The target is a DUF1997 domain-containing protein from Chloroflexota, and the sequence used may represent a single domain. The site is a largely helical surface with aromatic and aliphatic side chains flanked by polar and acidic ones. All structures and outcomes here are model predictions, and none has been measured experimentally.

Target sequence: MIKVTGSIKRAFVFPADTNTALFYYSELERITQFMPHINPVEVYEPNQIRVLYKTLELGSYAIRIFCDLHSTVELDEQTLLLQPLNKYQPVESKASINTTTGQGIFSLSAKFFELDEHQTRVEYEIILDANLPRPLGMRLMPRRVVNRIAKNITDSRIREIADGFIAASVAAFPEWAAENEPIIYKNAL

Starting sequence of the 65-residue minibinder: DEILKNNPELKKAIIKLIKEGKKHGISEVKIGFNLYQLIKNMTKGSSKEQRKVVKRALKMYAKMR

Computed backbone of the complex, before any changes:
């Protein structure tokens, strides 16, 4: 078995008021699209999805981790949670010569702090955790060596996910704001 | 409560928005953002006060099946 585990904390300033930021980051499918290495698989409900963490490592080894996510937005707490979902059948663990596949845990916790009417500080943590079967091509490598390599790679990929999420989500916000002009509330006036 | 008491037109608009949202099957996220924009545009208040009204309106939306 290979342990694929990592976590990282990040903070950034989002260019909108806190309520806008909370709603922007509450669309589960959209926010997971900002994460490098994270691919959509299935939308069960608007707040329940399956994603695939997929990377190619050491030039040829494919790492494939399926994660089921449940999102919760707590307006009073100014908090967004992406938590593991255990409702659906997990993907079976399997390995080939150069591929390892299994079910894992991906979680995100974010807190939103008002800076002013136009800026919100977001503090968040991402956690990835999985236990995968060893690819057959690695069967001659000592376990300690494989786990050390896997840790270093995972730490690097988790940094890419975190930093890519910030850059992509901030860049996409103006388009989202234009697309979500409140047609319905205009009709209510 | 004070925002709604001091602005009866807002309460009417919120109810109309909720009904339109249910009629069109609008997601809770999108209806919540619509409610926030409505309340922000029709009132003066802190972000916290406005969020409190949005939360109450979302509860009404969830109960209306």
């Amino acid at each position: 078995m290979i342990k694929v585990t990592g976590s990282i904390k990040r903070a950034f300033v989002f260019p909108a008021d806190t309520n806008t930021a909370l709603f922007y980051y509450s669309e589960l499918e959209r926010i997971t699209q900002f994460m490098p290495h994270i691919n959509p698989v299935e939308v069960y409900e608007p707040n329940q999805i399956r994603v695939l963490y997929k990377t190619l490592e050491l030039g040829s080894y494919a790492i494939r981790i399926f994660c089921d996510l449940h999102s919760t937005v707590e307006l009073d707490e100014q908090t967004l949670l992406l938590q593991p979902l255990n409702k659906y059948q997990p993907v079976e663990s399997k390995a080939s010569i150069n591929t390892t596949t299994g079910q894992g845990i991906f979680s995100l916790s974010a807190k939103f702090f008002e800076l002013d009417e136009h800026q919100t500080r977001v503090e968040y943590e991402i956690i990835l955790d999985a236990n995968l079967p060893r690819p057959l091509g690695m069967r001659l490598m000592p376990r300690r060596v494989v786990n050390r390599i896997a840790k270093n790679i995972t730490d690097s990929r988790i940094r890419e996910i975190a930093d890519g999420f910030i850059a992509a989500s901030v860049a996409a916000f103006p388009e989202w704001a234009a697309e979500n002009e409140p047609i319905i509330y205009k009709n209510a006036l | 409560d004070e925002i709604l008491k001091n602005n009866p037109e807002l309460k009417k608009a919120i109810i109309k928005l909720i009904k339109e949202g249910k009629k069109h099957g609008i997601s809770e996220v999108k209806i919540g953002f619509n409610l926030y924009q409505l309340i922000k545009n029709m009132t003066k208040g802190s972000s916290k006060e406005q969020r409190k009204v949005v939360k109450r309106a979302l509860k009404m939306y969830a109960k209306m099946r």

Initially, the binder's helix 3 lies across target F23, W176 and Y185, helix 2 meets the target's C-terminal end, and helix 4 reaches target N19, L75 and Q78. Every change is made to the binder, and each design is compared with the parent sequence, the best one so far.

## Design 1: I26L/Q37T/L38M/V54E

Binder I26 rests on target I184, Q37 on target P182, and L38 on target Y185 and L189, while V54 grazes target F23. The design is predicted to bind worse and is dropped. It has no reliable placement, so the cause is unclear, although E54 may bring an unfavorable charge near an aromatic surface.

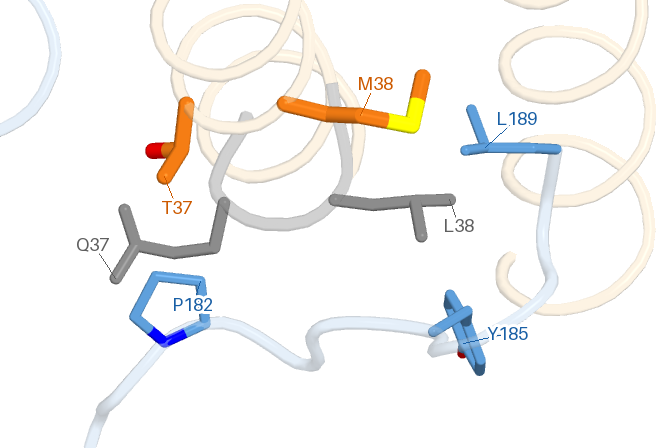
L38M and Q37T near target P182, Y185 and L189, with old side chains gray, new ones orange and target residues blue. In every panel, a dashed line is a polar contact in that particular model; only those that persist from model to model count as bonds in the text.

## Design 2: E20D/G32Y

Binder E20 and G32 only brush target I184 and F23, respectively. By the model, this variant is less likely to bind, and the parent stays. No dependable binding geometry emerges to show which change is responsible.

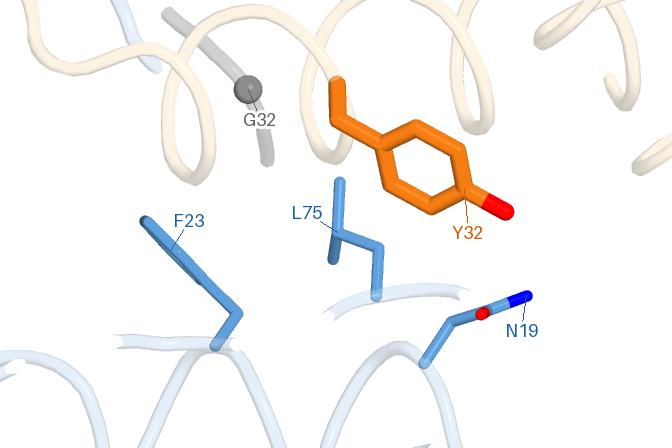
G32Y beside target N19, F23 and L75.

## Design 3: K16L/L38I

Binder K16 hydrogen-bonds to the backbone of target N187 and contacts target A188, while L38 lies against target Y185 and L189. The pair is predicted to destabilize the complex and is discarded. The binder's position is uncertain, but leucine cannot donate lysine's side-chain hydrogen bond, which may contribute.

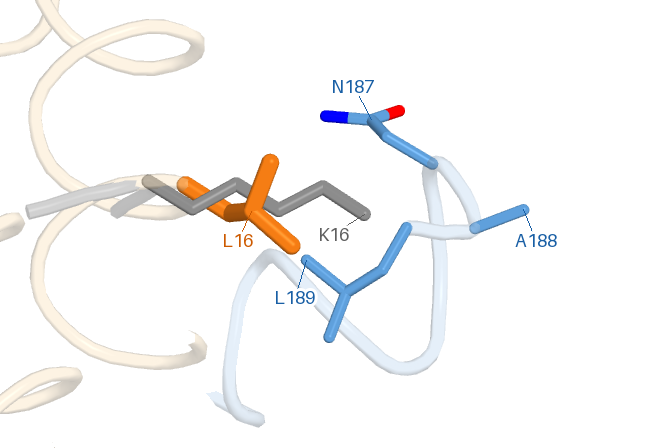
K16L near target N187, A188 and L189.

## Design 4: N41R/M42R

On helix 3, binder N41 hydrogen-bonds to target Y185, and M42 just reaches target L189. This design is predicted to bind better and becomes the parent sequence. R41 lies against target Y185, which binder L38 no longer contacts, and R42 skims target A188. Binder N34 moves from target P182 to I184. Arginine's long chain and flat guanidinium group may suit the tyrosine ring, though neither change is tested alone.

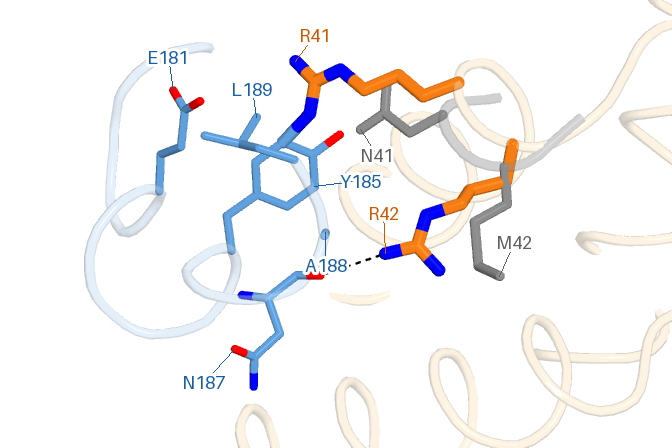
N41R and M42R with target Y185, A188 and L189.

## Design 5: G32A/F33Y

Binder G32 sits at the edge of target F23, and F33 nestles among target T20, F23, W176 and A177. The model finds the variant much less likely to bind, so it is set aside. With no trustworthy structure, the effects of the added methyl and hydroxyl groups cannot be separated.

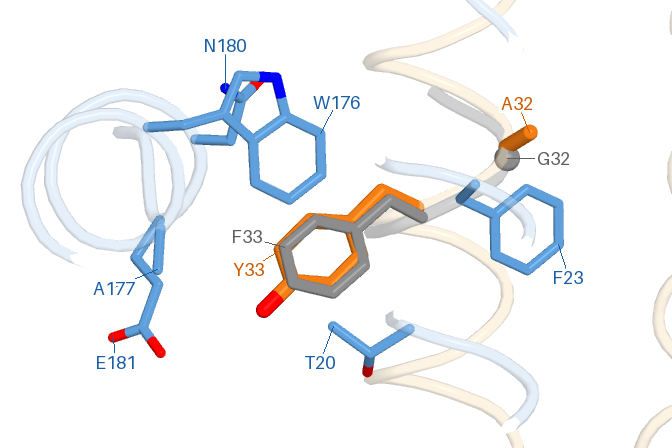
F33Y and G32A near target T20, F23 and W176.

## Design 6: E20V/K30V/R41Q/R51E

In the parent, binder E20 forms a salt bridge with target K186, and K30 forms one with target E179 while contacting target W176. Binder R41 covers target Y185, and R51 hydrogen-bonds to target N19, Q78 and the L75 backbone. The changes are predicted to destabilize the complex greatly and are not kept. The model cannot dock the variant reliably, plausibly because valine cannot sustain either salt bridge and E51 introduces negative charge near target D76.

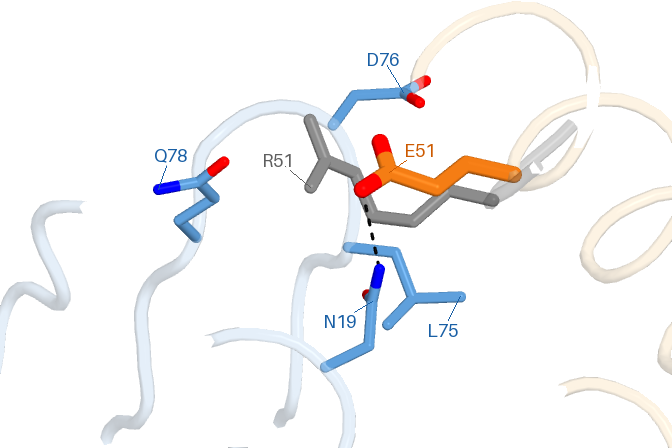
R51E among target N19, L75, D76 and Q78.

## Design 7: K16A/V29D/K30W/F33V

Binder K16 now only grazes target N187. Binder V29 contacts target F23, S26 and E27, K30 engages target W176 and E179, and F33 occupies the patch around target F23 and W176. Predicted binding is far worse, and the parent stands. No clear arrangement is found. A charged D29 and a small V33 probably both match this nonpolar patch poorly.

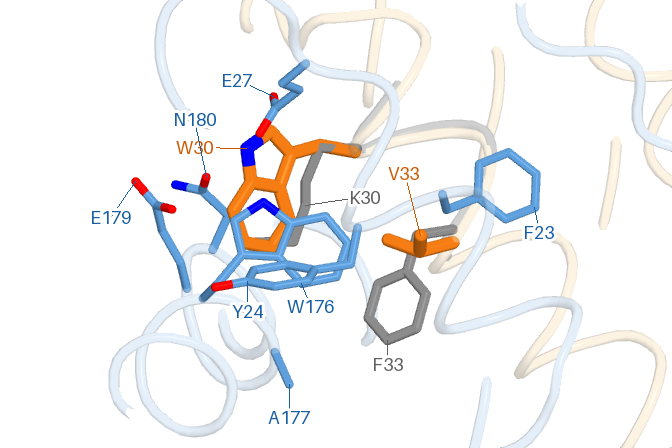
K30W and F33V, overlaid on the parent's pose, near target F23, W176 and E179.

## Design 8: R41M/R42A

Binder R41 leans on target Y185, whereas R42 makes only glancing contact with target A188. This variant is much less likely to bind, by the model, and is rejected. Its placement is unresolved, but together with design 4 it suggests that at least one arginine matters, perhaps by offering positive charge to an acidic target.

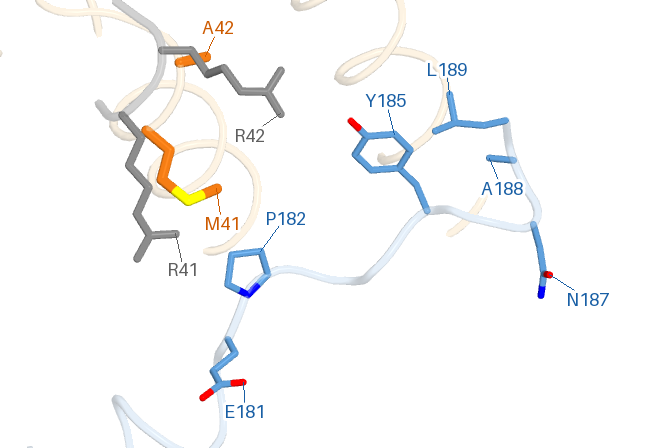
R41M and R42A near target E181, Y185 and A188.

## Design 9: G21P/S27A/S47L/R51L

Binder G21 has no lasting target contact, and S27 brushes target E27. Binder S47 hydrogen-bonds to target E114 and, through its backbone, to target N19, while R51 bonds to target N19, Q78 and the L75 backbone. A large destabilization is predicted, leaving the parent in place. No convincing complex is modelled. The leucines lack side-chain hydrogen-bonding groups, and proline may also distort helix 2.

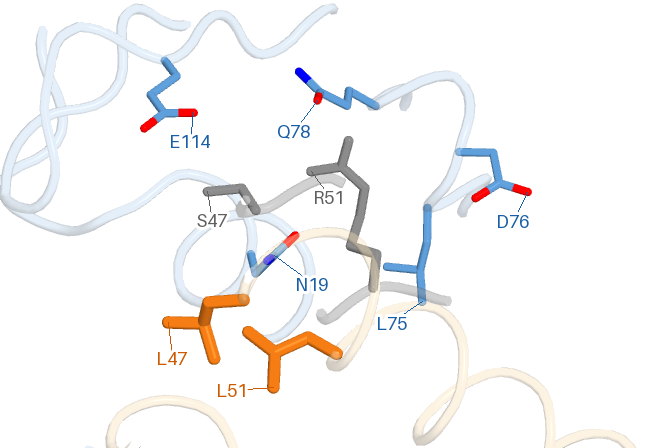
R51L and S47L, overlaid on the parent's pose, near target N19, Q78 and E114.

## Design 10: F33Y/S47Y

Binder F33 contacts target T20, F23, W176 and A177, and S47 hydrogen-bonds to target N19 and E114. The pair is predicted to stabilize the complex and is carried forward. Y33 keeps most of its aromatic packing and hydrogen-bonds to the backbone of target N180. Y47 spreads over target D17, D116 and E117 and bonds to the backbone of target T18. The binder shifts, bringing its V29 onto target L75 and its K30 onto target F23.

Tyrosine probably suits these positions by combining a broad ring with a hydrogen-bonding tip. Since F33Y also appears in design 5, its effect may depend on the accompanying change, or G32A may have caused that loss.

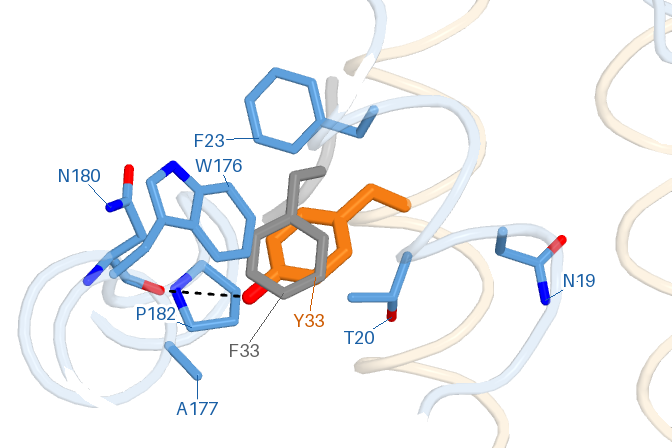
F33Y among target T20, F23, W176 and N180.

## Design 11: G32R/N34L/R51K/A62R

Binder G32 lightly meets target N19, and N34 contacts target P182 and bonds to the backbone of target I183. Binder R51 hydrogen-bonds to target N19 and Q78 and pairs with target E114, while A62 has no stable partner. The design is predicted to bind far better and becomes the parent sequence.

R32 takes over the hydrogen bonds to target N19 and Q78 and lies along target L75, while K51 retains the salt bridge to target E114. L34 rests on target I184, and R62 gains a salt bridge to target D76. Binder Y47 adds a hydrogen bond to target E114, although Y33 loses its bond to target N180. The gain may come from this division of labor between R32 and K51, with added nonpolar and ionic contact, but no single change can be credited.

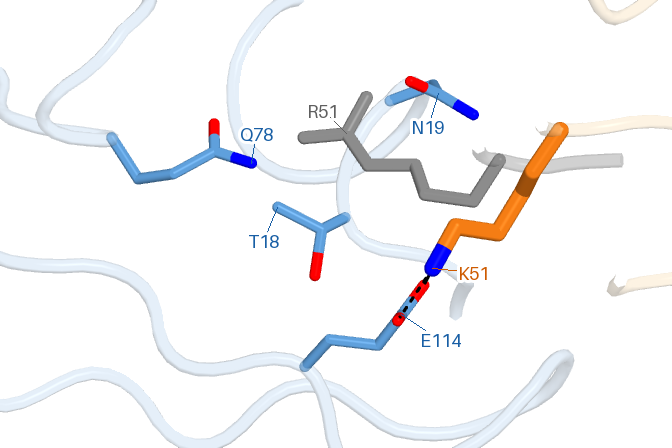
R51K near target N19, Q78 and E114.

## Design 12: Q37N/R62A

Binder Q37 only skims target T20, and R62 pairs with target D76. The model predicts much worse binding, and neither change is kept. Neither new residue holds a target contact, and binder Y47 slips off target D17. The lost salt bridge is the likelier cause, although shortening Q37 may contribute.

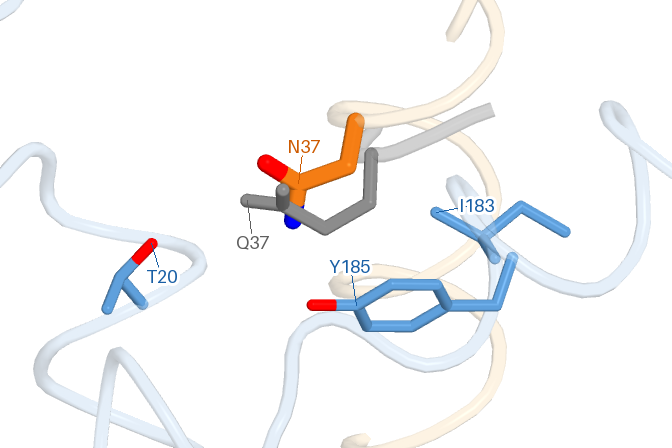
Q37N near target T20, I183 and Y185.

## Design 13: R32K/Y33I

Binder R32 hydrogen-bonds to target N19 and Q78, and Y33 sits against target T20, F23, W176 and I184. These changes are predicted to destabilize the complex severely and are discarded. The binding mode is undetermined. Lysine may not bridge the target's amides as arginine does, and isoleucine offers less surface than an aromatic ring.

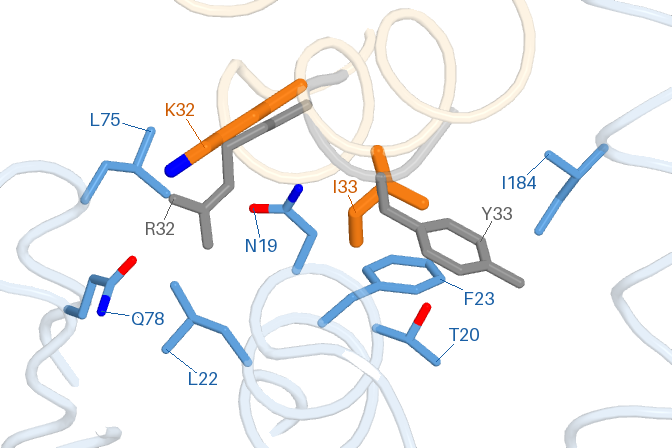
Y33I and R32K near target N19, F23, Q78 and I184.

## Design 14: V29G/R32I/L34I/Q37R

Binder V29 fits against target L22, F23, V73 and L75, and R32 links target N19 and Q78. Binder L34 contacts target I184, and Q37 grazes target T20. By the model, binding is far less likely, so the parent remains. No credible orientation is found. Glycine presumably leaves the hydrophobic patch uncovered, and I32 cannot replace arginine's hydrogen bonds.

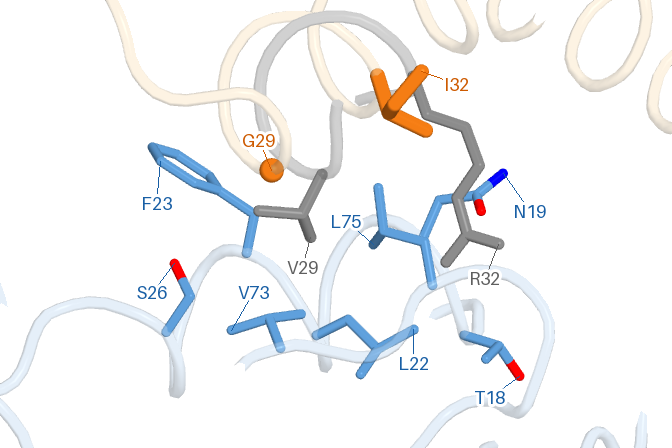
R32I and V29G near target N19, L22, F23, V73 and L75.

## Design 15: K40R/Q50K

Binder K40 just reaches target E117, and Q50 has no persistent partner. Predicted binding is essentially unchanged, and the parent is retained. K50 forms a salt bridge with target E117 and binder Q37 hydrogen-bonds to target T20, while R40 makes no steady contact. Exposure to water may limit the value of these new interactions.

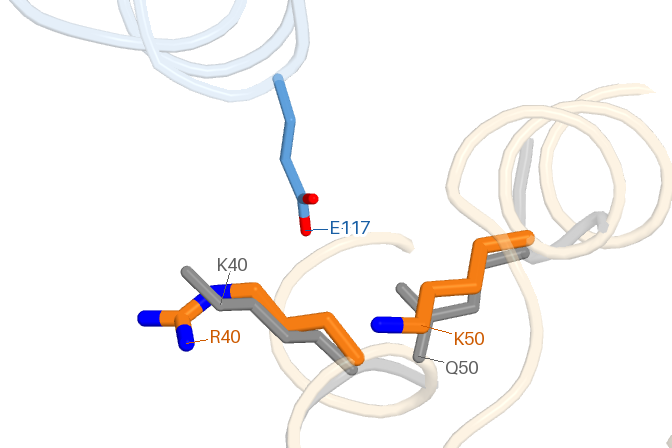
K40R and Q50K beside target E117.

## Design 16: E9K/K40R

Binder E9 makes no regular target contact, and K40 brushes target E117. The variant is predicted to bind about as well as the parent and is not adopted. K9 finds no partner, R40 grazes target E181, and binder R41 gains a hydrogen bond to target Y185. Extra positive charge away from the interface appears to add little.

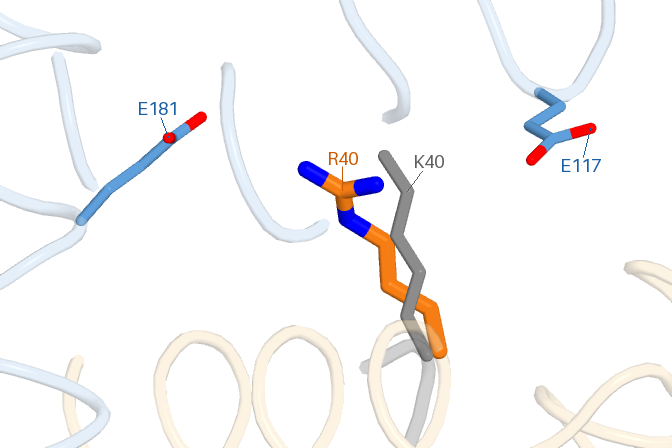
K40R near target E117 and E181.

## The resulting binder

The best sequence is design 11, which carries G32R/F33Y/N34L/N41R/M42R/S47Y/R51K/A62R. It is predicted to bind far better than the starting sequence, and its interface is modelled with confidence.

Final sequence: DEILKNNPELKKAIIKLIKEGKKHGISEVKIRYLLYQLIKRRTKGSYKEQKKVVKRALKMYRKMR

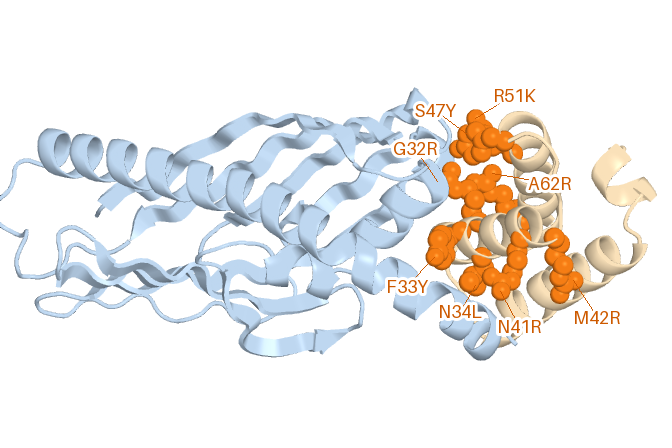
The whole final complex, with the target pale blue, the binder pale orange and side chains that differ from the start as orange spheres.

The predictions favor a hydrophobic center on helix 3: valine at binder position 29 against target L22, F23, V73 and L75, an aromatic ring at 33 against target F23 and W176, and leucine at 34 against target I184. Binder L58 extends this packing over target L75. Around the center, they favor arginine at 32 for target N19 and Q78, arginine at 41 over target Y185, and tyrosines at 36 and 47 along target D17. Positive side chains at binder positions 51 and 62 meet target E114 and D76.

Because every change was tested in combination, these preferences are inferences. The predictions argue against shrinking or charging position 29, removing the ring at 33, and giving up the basic residues at 32, 41, 51 or 62. Further positive charge at the periphery brings no predicted gain.